The target is an archaeal tyrosine specific protein phosphatases domain-containing protein.

Target sequence: MELPLSTTVKAGNWHLDPAEVVEGSLWYGSAPGYDELVALKARLGSSLAIVDLTHNREEQESCKKLGITYDERTPSIEESYAPIPLSKLKLVAQIVDDNIQSGRKVLLHCTAGLGRSPTFAAAYLVHCGLSLSEAKERVTRDRPVWKGKDAAYAGSLEEFAKIQELTRSTF

Starting nanobody, numbered sequentially along the chain: QVQLQESGGGLVQPGGSLRLSCAASGFTSRINYLRWYRQAPGEEREFVAFIRLIDDSTNYADSVKGRFTISRDNGKNTLYLQMNSLKPEDTAVYFCVASPNVFENSWGQGTQVTVSS

Here is the predicted structure of the unmutated complex.
Amino acid sequence: MELPLSTTVKAGNWHLDPAEVVEGSLWYGSAPGYDELVALKARLGSSLAIVDLTHNREEQESCKKLGITYDERTPSIEESYAPIPLSKLKLVAQIVDDNIQSGRKVLLHCTAGLGRSPTFAAAYLVHCGLSLSEAKERVTRDRPVWKGKDAAYAGSLEEFAKIQELTRSTF
Amino acid sequence: QVQLQESGGGLVQPGGSLRLSCAASGFTSRINYLRWYRQAPGEEREFVAFIRLIDDSTNYADSVKGRFTISRDNGKNTLYLQMNSLKPEDTAVYFCVASPNVFENSWGQGTQVTVSS
Repeated sequence: MELPLSTTVKAGNWHLDPAEVVEGSLWYGSAPGYDELVALKARLGSSLAIVDLTHNREEQESCKKLGITYDERTPSIEESYAPIPLSKLKLVAQIVDDNIQSGRKVLLHCTAGLGRSPTFAAAYLVHCGLSLSEAKERVTRDRPVWKGKDAAYAGSLEEFAKIQELTRSTF
Repeated sequence: QVQLQESGGGLVQPGGSLRLSCAASGFTSRINYLRWYRQAPGEEREFVAFIRLIDDSTNYADSVKGRFTISRDNGKNTLYLQMNSLKPEDTAVYFCVASPNVFENSWGQGTQVTVSS
């Protein structure tokens, strides 16, 4: 078993370690400060990619200076009690998937890592074919708190899961 | 299960070109990505390129951008990798990979590419 990312990345204002939801490939958590970005790059190297749901300009500039991939396609997701549009769940899931399929190691994050980023992590797992219950289990395994803002988000995830079940690709 | 068969490998001089093919059959589930990976002796497998099947968008490792082109032909169920301006560092076994998701990958047997003067 690979060591969790958090065992080697404890710097700055990180209150809880990122949760690994796809082994070796995807973590979600709170916003990294500059020191956390340095530590992440030292651990993960050029394969690190950041999917930032807050669209933080200072973080984007820090990533540029540090040579860390920052996926600019990521939309800004307002922390709210309203349902998340299905198109945004799909877009972020696709962005995460593209990075992982390119061999990158992805940190998906919001501000506190308690509402938006676990929700989008679950949506990604559903996009990959897991049931919603399996996705929720993975998301809460290492970060068990998924704050009560989730009522509208849970409805969005349920609708997203139904639509994903109807989607097929033929090769 | 999905079966993948690579071909087109061989010995080539630096600066030369090769075109790899991957014939795919046996799909019983949704496949979202087709990829090329490579592995040099004593090294880990390295991502080379992908094509996303829903829209044919592509992505490449930095080490091959501008030199390699991934493509596909639905009429033949074939994935291609056009490799130009080959360098000794491109010497590896090249694998075709089909991916329904990040938890499941089907790998071909590989084809050897050797770039040597």

Every structure and effect on binding described here comes from computation, not from experiment.

The first mutant is P100F, in the nanobody's CDR3, where Pro100 has no steady contact with the target. In our computational screen, P100F is predicted to strengthen binding greatly, and it becomes the working design. Phe100 makes no steady contact either, but other residues shift. Tyr33 gains a hydrogen bond to target Gln94 and Arg35 gains one to the backbone of target Gln101. Arg30 leaves target Arg168 for Phe171, while Ala24 and Ile31 lose touch with that ring. The benefit is probably indirect, with the loss of proline's backbone constraint perhaps letting CDR3 settle differently.

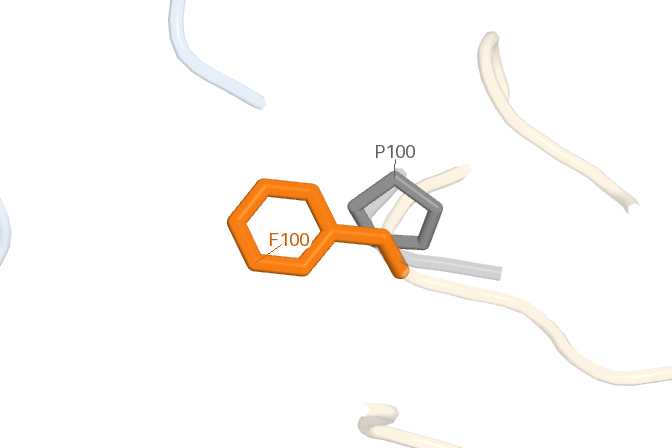
P100F, with the old side chain in gray and the new one in orange; target residues, blue in these close-ups, are too distant to be drawn here. Here and below, any dashes link polar atoms that lie close in one sampled model; the text goes by what most predictions agree on, which may be fewer bonds.

Next is V102L. Val102, also in CDR3, sits against a hydrophobic patch formed by target Val22, Ile100, Tyr124 and Cys128. Predicted binding is sharply diminished by the mutation, so valine stays. The leucine mutant gives no reliable bound model. Both residues are nonpolar, so shape is the likely problem: leucine reaches farther and may not fit where compact valine does.

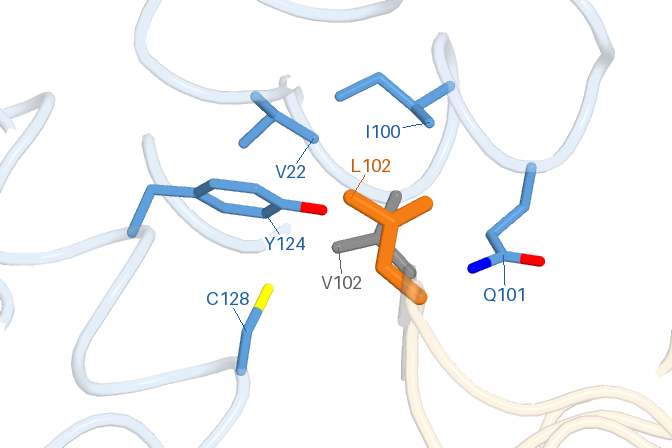
V102L with target Val22, Ile100, Gln101, Tyr124 and Cys128.

F103W changes the neighboring residue, whose ring rests on target Val22, Leu125, Cys128, Leu130 and Arg138. This mutant is classed as affinity-enhancing by the prediction and becomes the working design. Trp103 keeps the first four partners, though not Arg138 in this model. With no new partners, the gain may come from the larger ring covering the same nonpolar surface more fully.

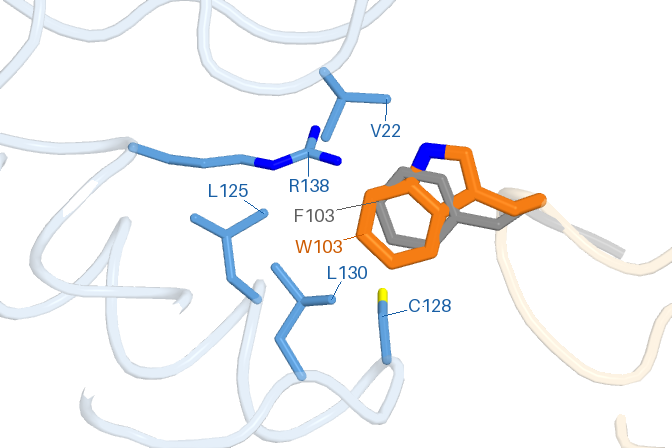
F103W with target Val22, Leu125, Cys128, Leu130 and Arg138.

Y33R is in CDR1. Tyr33 lies along a polar target helix, packing against Asp97 and Gln101 and hydrogen bonding to Gln94 and to both the side chain and backbone of Asp98. On a quick computational pass, Y33R seems to hurt binding badly, and it is dropped. No convincing complex emerges. Arginine might look suited to two aspartates, but a flexible, charged chain apparently cannot replace a flat ring with a well-placed hydroxyl.

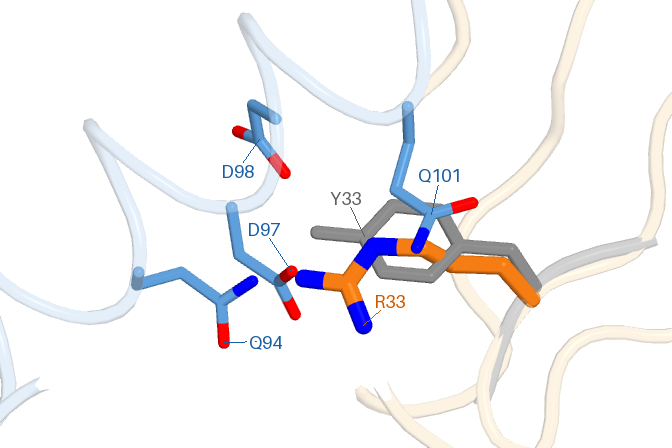
Y33R laid onto the earlier design's pose, with target Gln94, Asp97, Asp98 and Gln101.

S57G removes a CDR2 side chain that has no lasting contact with the target. Following S57G, the nanobody is predicted to bind more strongly, and the mutation joins P100F and F103W in the working design. Gly57 makes no steady contact itself, but the hydrogen bond to target Gln94 passes from Tyr33 to Arg52. Glycine's backbone freedom may help CDR2 position that arginine, although the contacts alone do not establish the cause.

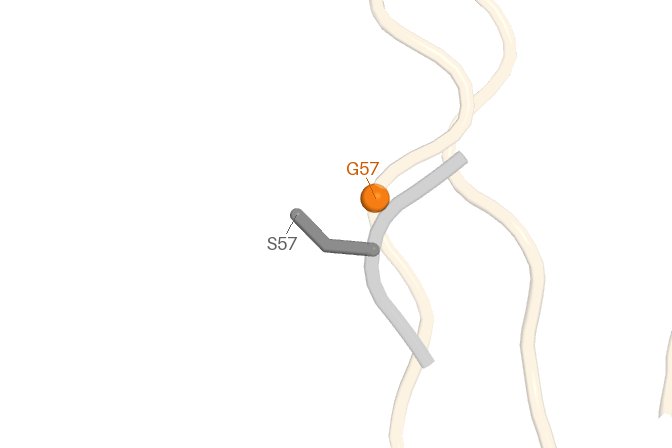
S57G, with no target residue near enough to be drawn.

N32K replaces Asn32, a CDR1 residue with no steady partner on the target. The screen predicts essentially unchanged binding, and the working design keeps asparagine. Lys32 reaches the backbone of target His127 with a hydrogen bond, while Arg52 loses its bond to target Gln94. The two changes may cancel, or a bond from a flexible lysine may simply be worth little.

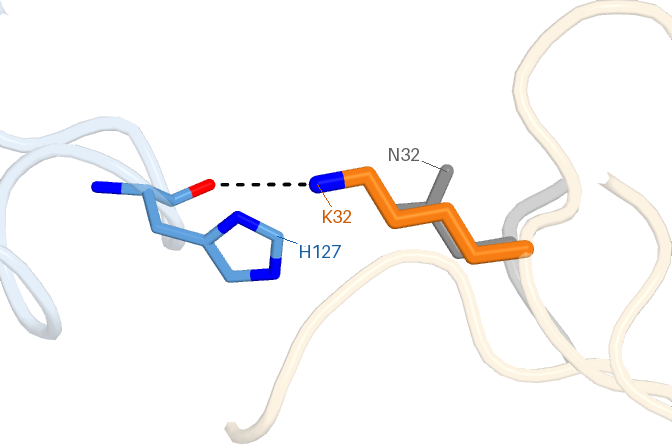
N32K with target His127.

Now consider R30G, where CDR1's Arg30 leans on the target's C-terminal Phe171. Modelled binding is largely unaffected, and the mutation is not kept. Gly30 has no steady contact, and the bond from Arg52 to target Gln94 again disappears. Losing both at so little cost suggests that neither is essential.

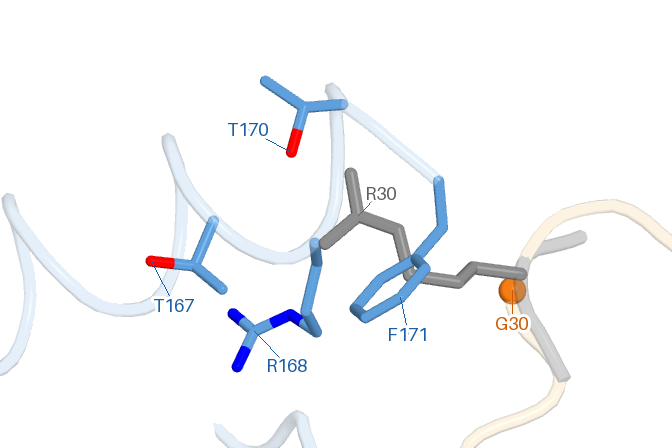
R30G with target Thr167, Arg168, Thr170 and Phe171.

S99Y alters CDR3's Ser99, which in the working design hydrogen bonds to target Gln101. The predicted classification is strongly affinity-reducing, so serine remains. The mutant cannot be placed on the target with confidence. Nanobody residues Tyr33, Arg35, Phe47 and Phe50 already surround Gln101, so there is probably room for a small hydroxyl but not for another ring.

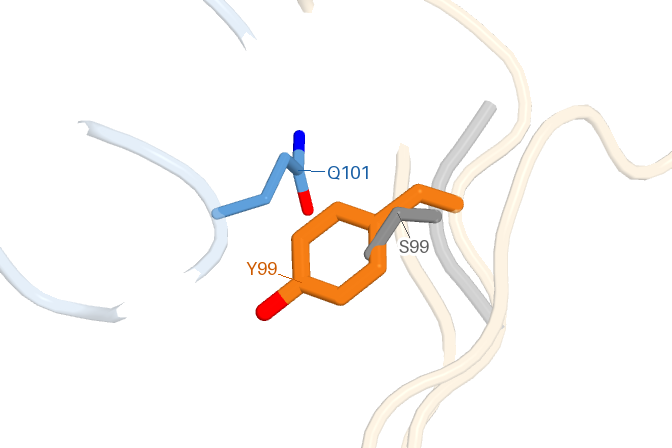
S99Y laid onto the earlier design's pose, with target Gln101.

W103F puts phenylalanine back, this time with Gly57 present. In the current model, Trp103 touches target Val22, Leu125, Cys128, Leu130 and Arg138. By computation, the reversal seems to hurt binding, so tryptophan stays. Phe103 holds four of those partners but misses Leu125. It did reach that leucine earlier, so the steadier lesson is that the larger ring is favored in both backgrounds, probably for its broader coverage.

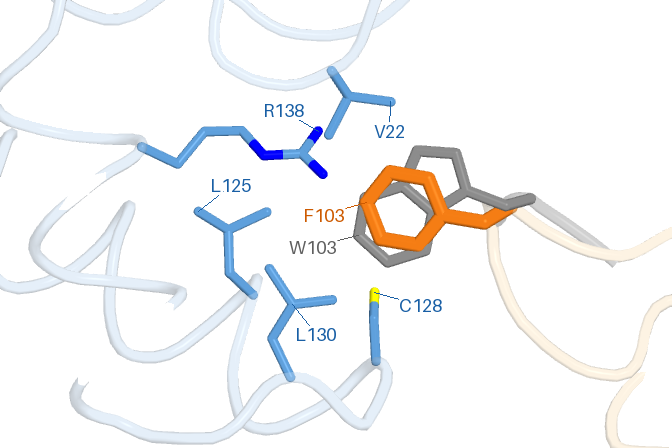
W103F with target Val22, Leu125, Cys128, Leu130 and Arg138.

N59T is in CDR2, where Asn59 hydrogen bonds to target Ser102 at the end of the polar helix. After N59T, the nanobody is expected to bind about as strongly as before, and the working design is left alone. Thr59 makes no steady contact. Nearby, Phe50 picks up target Ser102 and Phe47 lets go of target Gln101. The original bond looks dispensable, perhaps because water or the adjusted packing makes up for it.

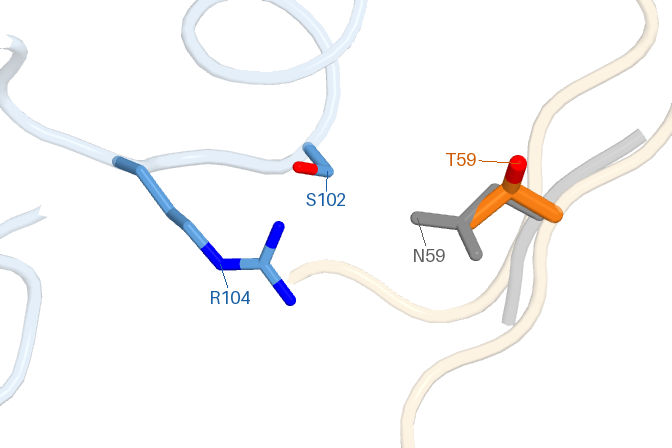
N59T with target Ser102 and Arg104.

W103E swaps the tryptophan lying across target Val22, Leu125, Cys128, Leu130 and Arg138 for an acidic residue. Our screen predicts much weaker binding, and the mutant is set aside. Glu103 forms a salt bridge with target Arg138 but gives up all the ring's packing. Elsewhere, Val102 touches target Tyr124 and Arg52 loses its bond to target Gln94. One ion pair apparently cannot repay uncovering a hydrophobic patch and putting a charge beside it.

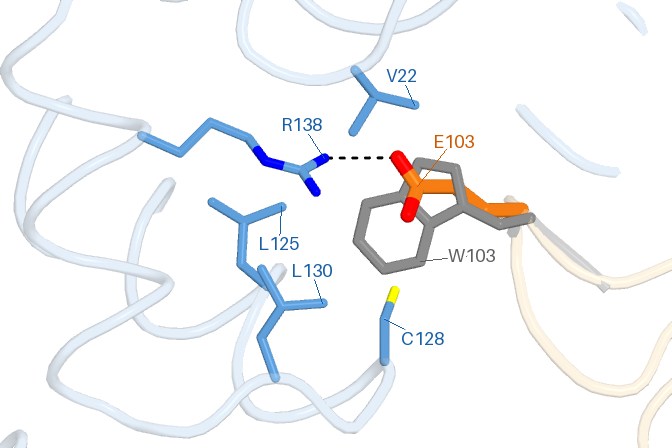
W103E with target Val22, Leu125, Cys128, Leu130 and Arg138.

F50E concerns CDR2's Phe50, which packs against target Asp98 and Gln101. Computed binding is greatly reduced by it, so phenylalanine is retained. There is no trustworthy pose to inspect. Glutamate would remove the ring's packing and bring a negative charge close to Asp98, and either could account for the loss.

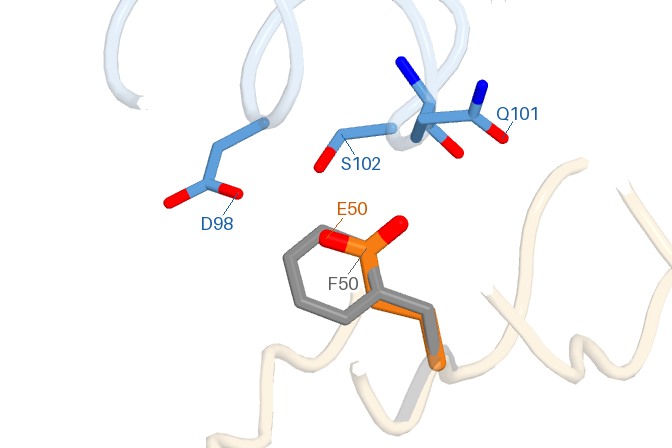
F50E laid onto the earlier design's pose, with target Asp98, Gln101 and Ser102.

Y33W returns to Tyr33, which now packs on target Asp97 and Gln101 and hydrogen bonds to Asp98. The prediction classes this mutant as markedly affinity-reducing, and it is discarded. Trp33 preserves the packing but not the hydrogen bond. The bonds from Arg52 to target Gln94 and from Ser99 to target Gln101 also vanish, so the extra bulk may disturb its neighbors. Together with Y33R, this suggests that the site needs tyrosine's particular combination of ring size and hydroxyl.

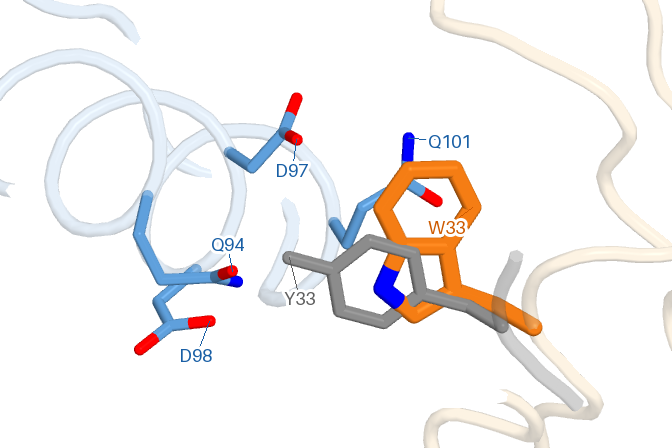
Y33W with target Gln94, Asp97, Asp98 and Gln101.

R52N shortens CDR2's Arg52, which forms a salt bridge with target Asp98 and both packs against and hydrogen bonds to Gln94. In the modelling, it seems to hurt binding severely, so arginine stays. No dependable complex is found. Asparagine is polar, but it probably lacks the reach and charge needed to engage Asp98.

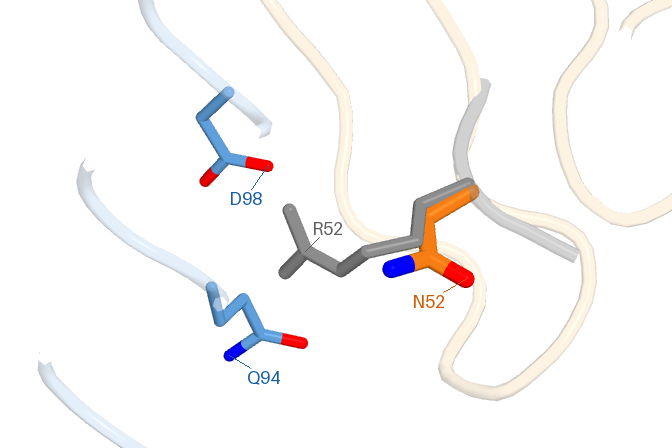
R52N laid onto the earlier design's pose, with target Gln94 and Asp98.

R52L puts a nonpolar side chain in place of the same arginine, facing target Gln94 and Asp98. With R52L, the nanobody is predicted to bind far more weakly, and the mutation is not adopted. Again the pose is unresolved. Both replacements remove the positive charge, and the Gln94 bond was lost cheaply in other mutants, so the salt bridge is the likelier essential feature.

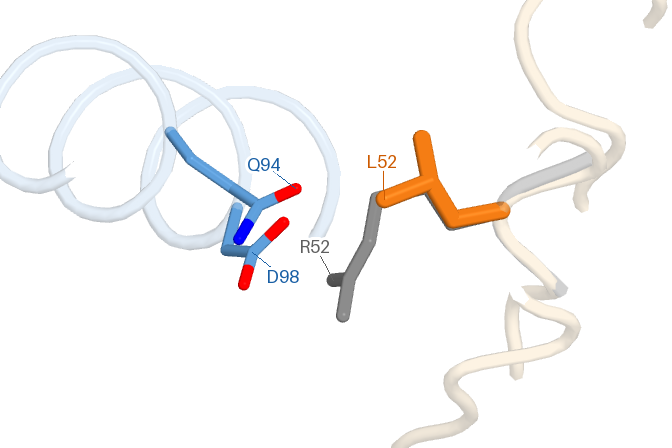
R52L laid onto the earlier design's pose, with target Gln94 and Asp98.

The best design overall is S57G+P100F+F103W, which has a confidently modelled interface and is predicted to bind far better than the starting nanobody.

Final sequence: QVQLQESGGGLVQPGGSLRLSCAASGFTSRINYLRWYRQAPGEEREFVAFIRLIDDGTNYADSVKGRFTISRDNGKNTLYLQMNSLKPEDTAVYFCVASFNVWENSWGQGTQVTVSS

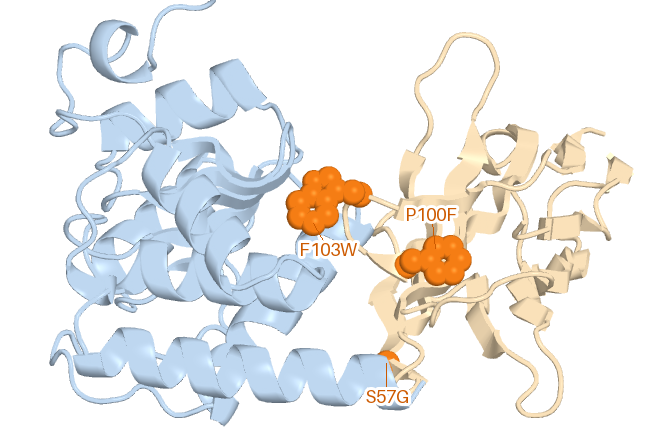
The final complex, with the target in pale blue, the nanobody in pale orange and the side chains that differ from the start as orange spheres.

For this target, the predictions favor a binder that serves two adjoining surfaces. On the polar helix from target Gln94 to Ser102, they favor tyrosine at nanobody position 33, an aromatic ring at 50, arginine at 52 to pair with target Asp98, and small, polar serine at 99. Arg35 and Phe47 also contact this helix, but they are untested.

On the hydrophobic patch around target Val22, Leu125, Cys128 and Leu130, the predictions favor compact valine at 102 and a large aromatic at 103, with tryptophan ahead of phenylalanine. They also favor Phe100 and Gly57, which seem to act through the loops without steady contacts of their own. Positions 30, 32 and 59 tolerate the substitutions tried. The changes to avoid are extra bulk at 33, 99 or 102, a charged residue in place of the rings at 33, 50 or 103, and loss of the positive charge at 52.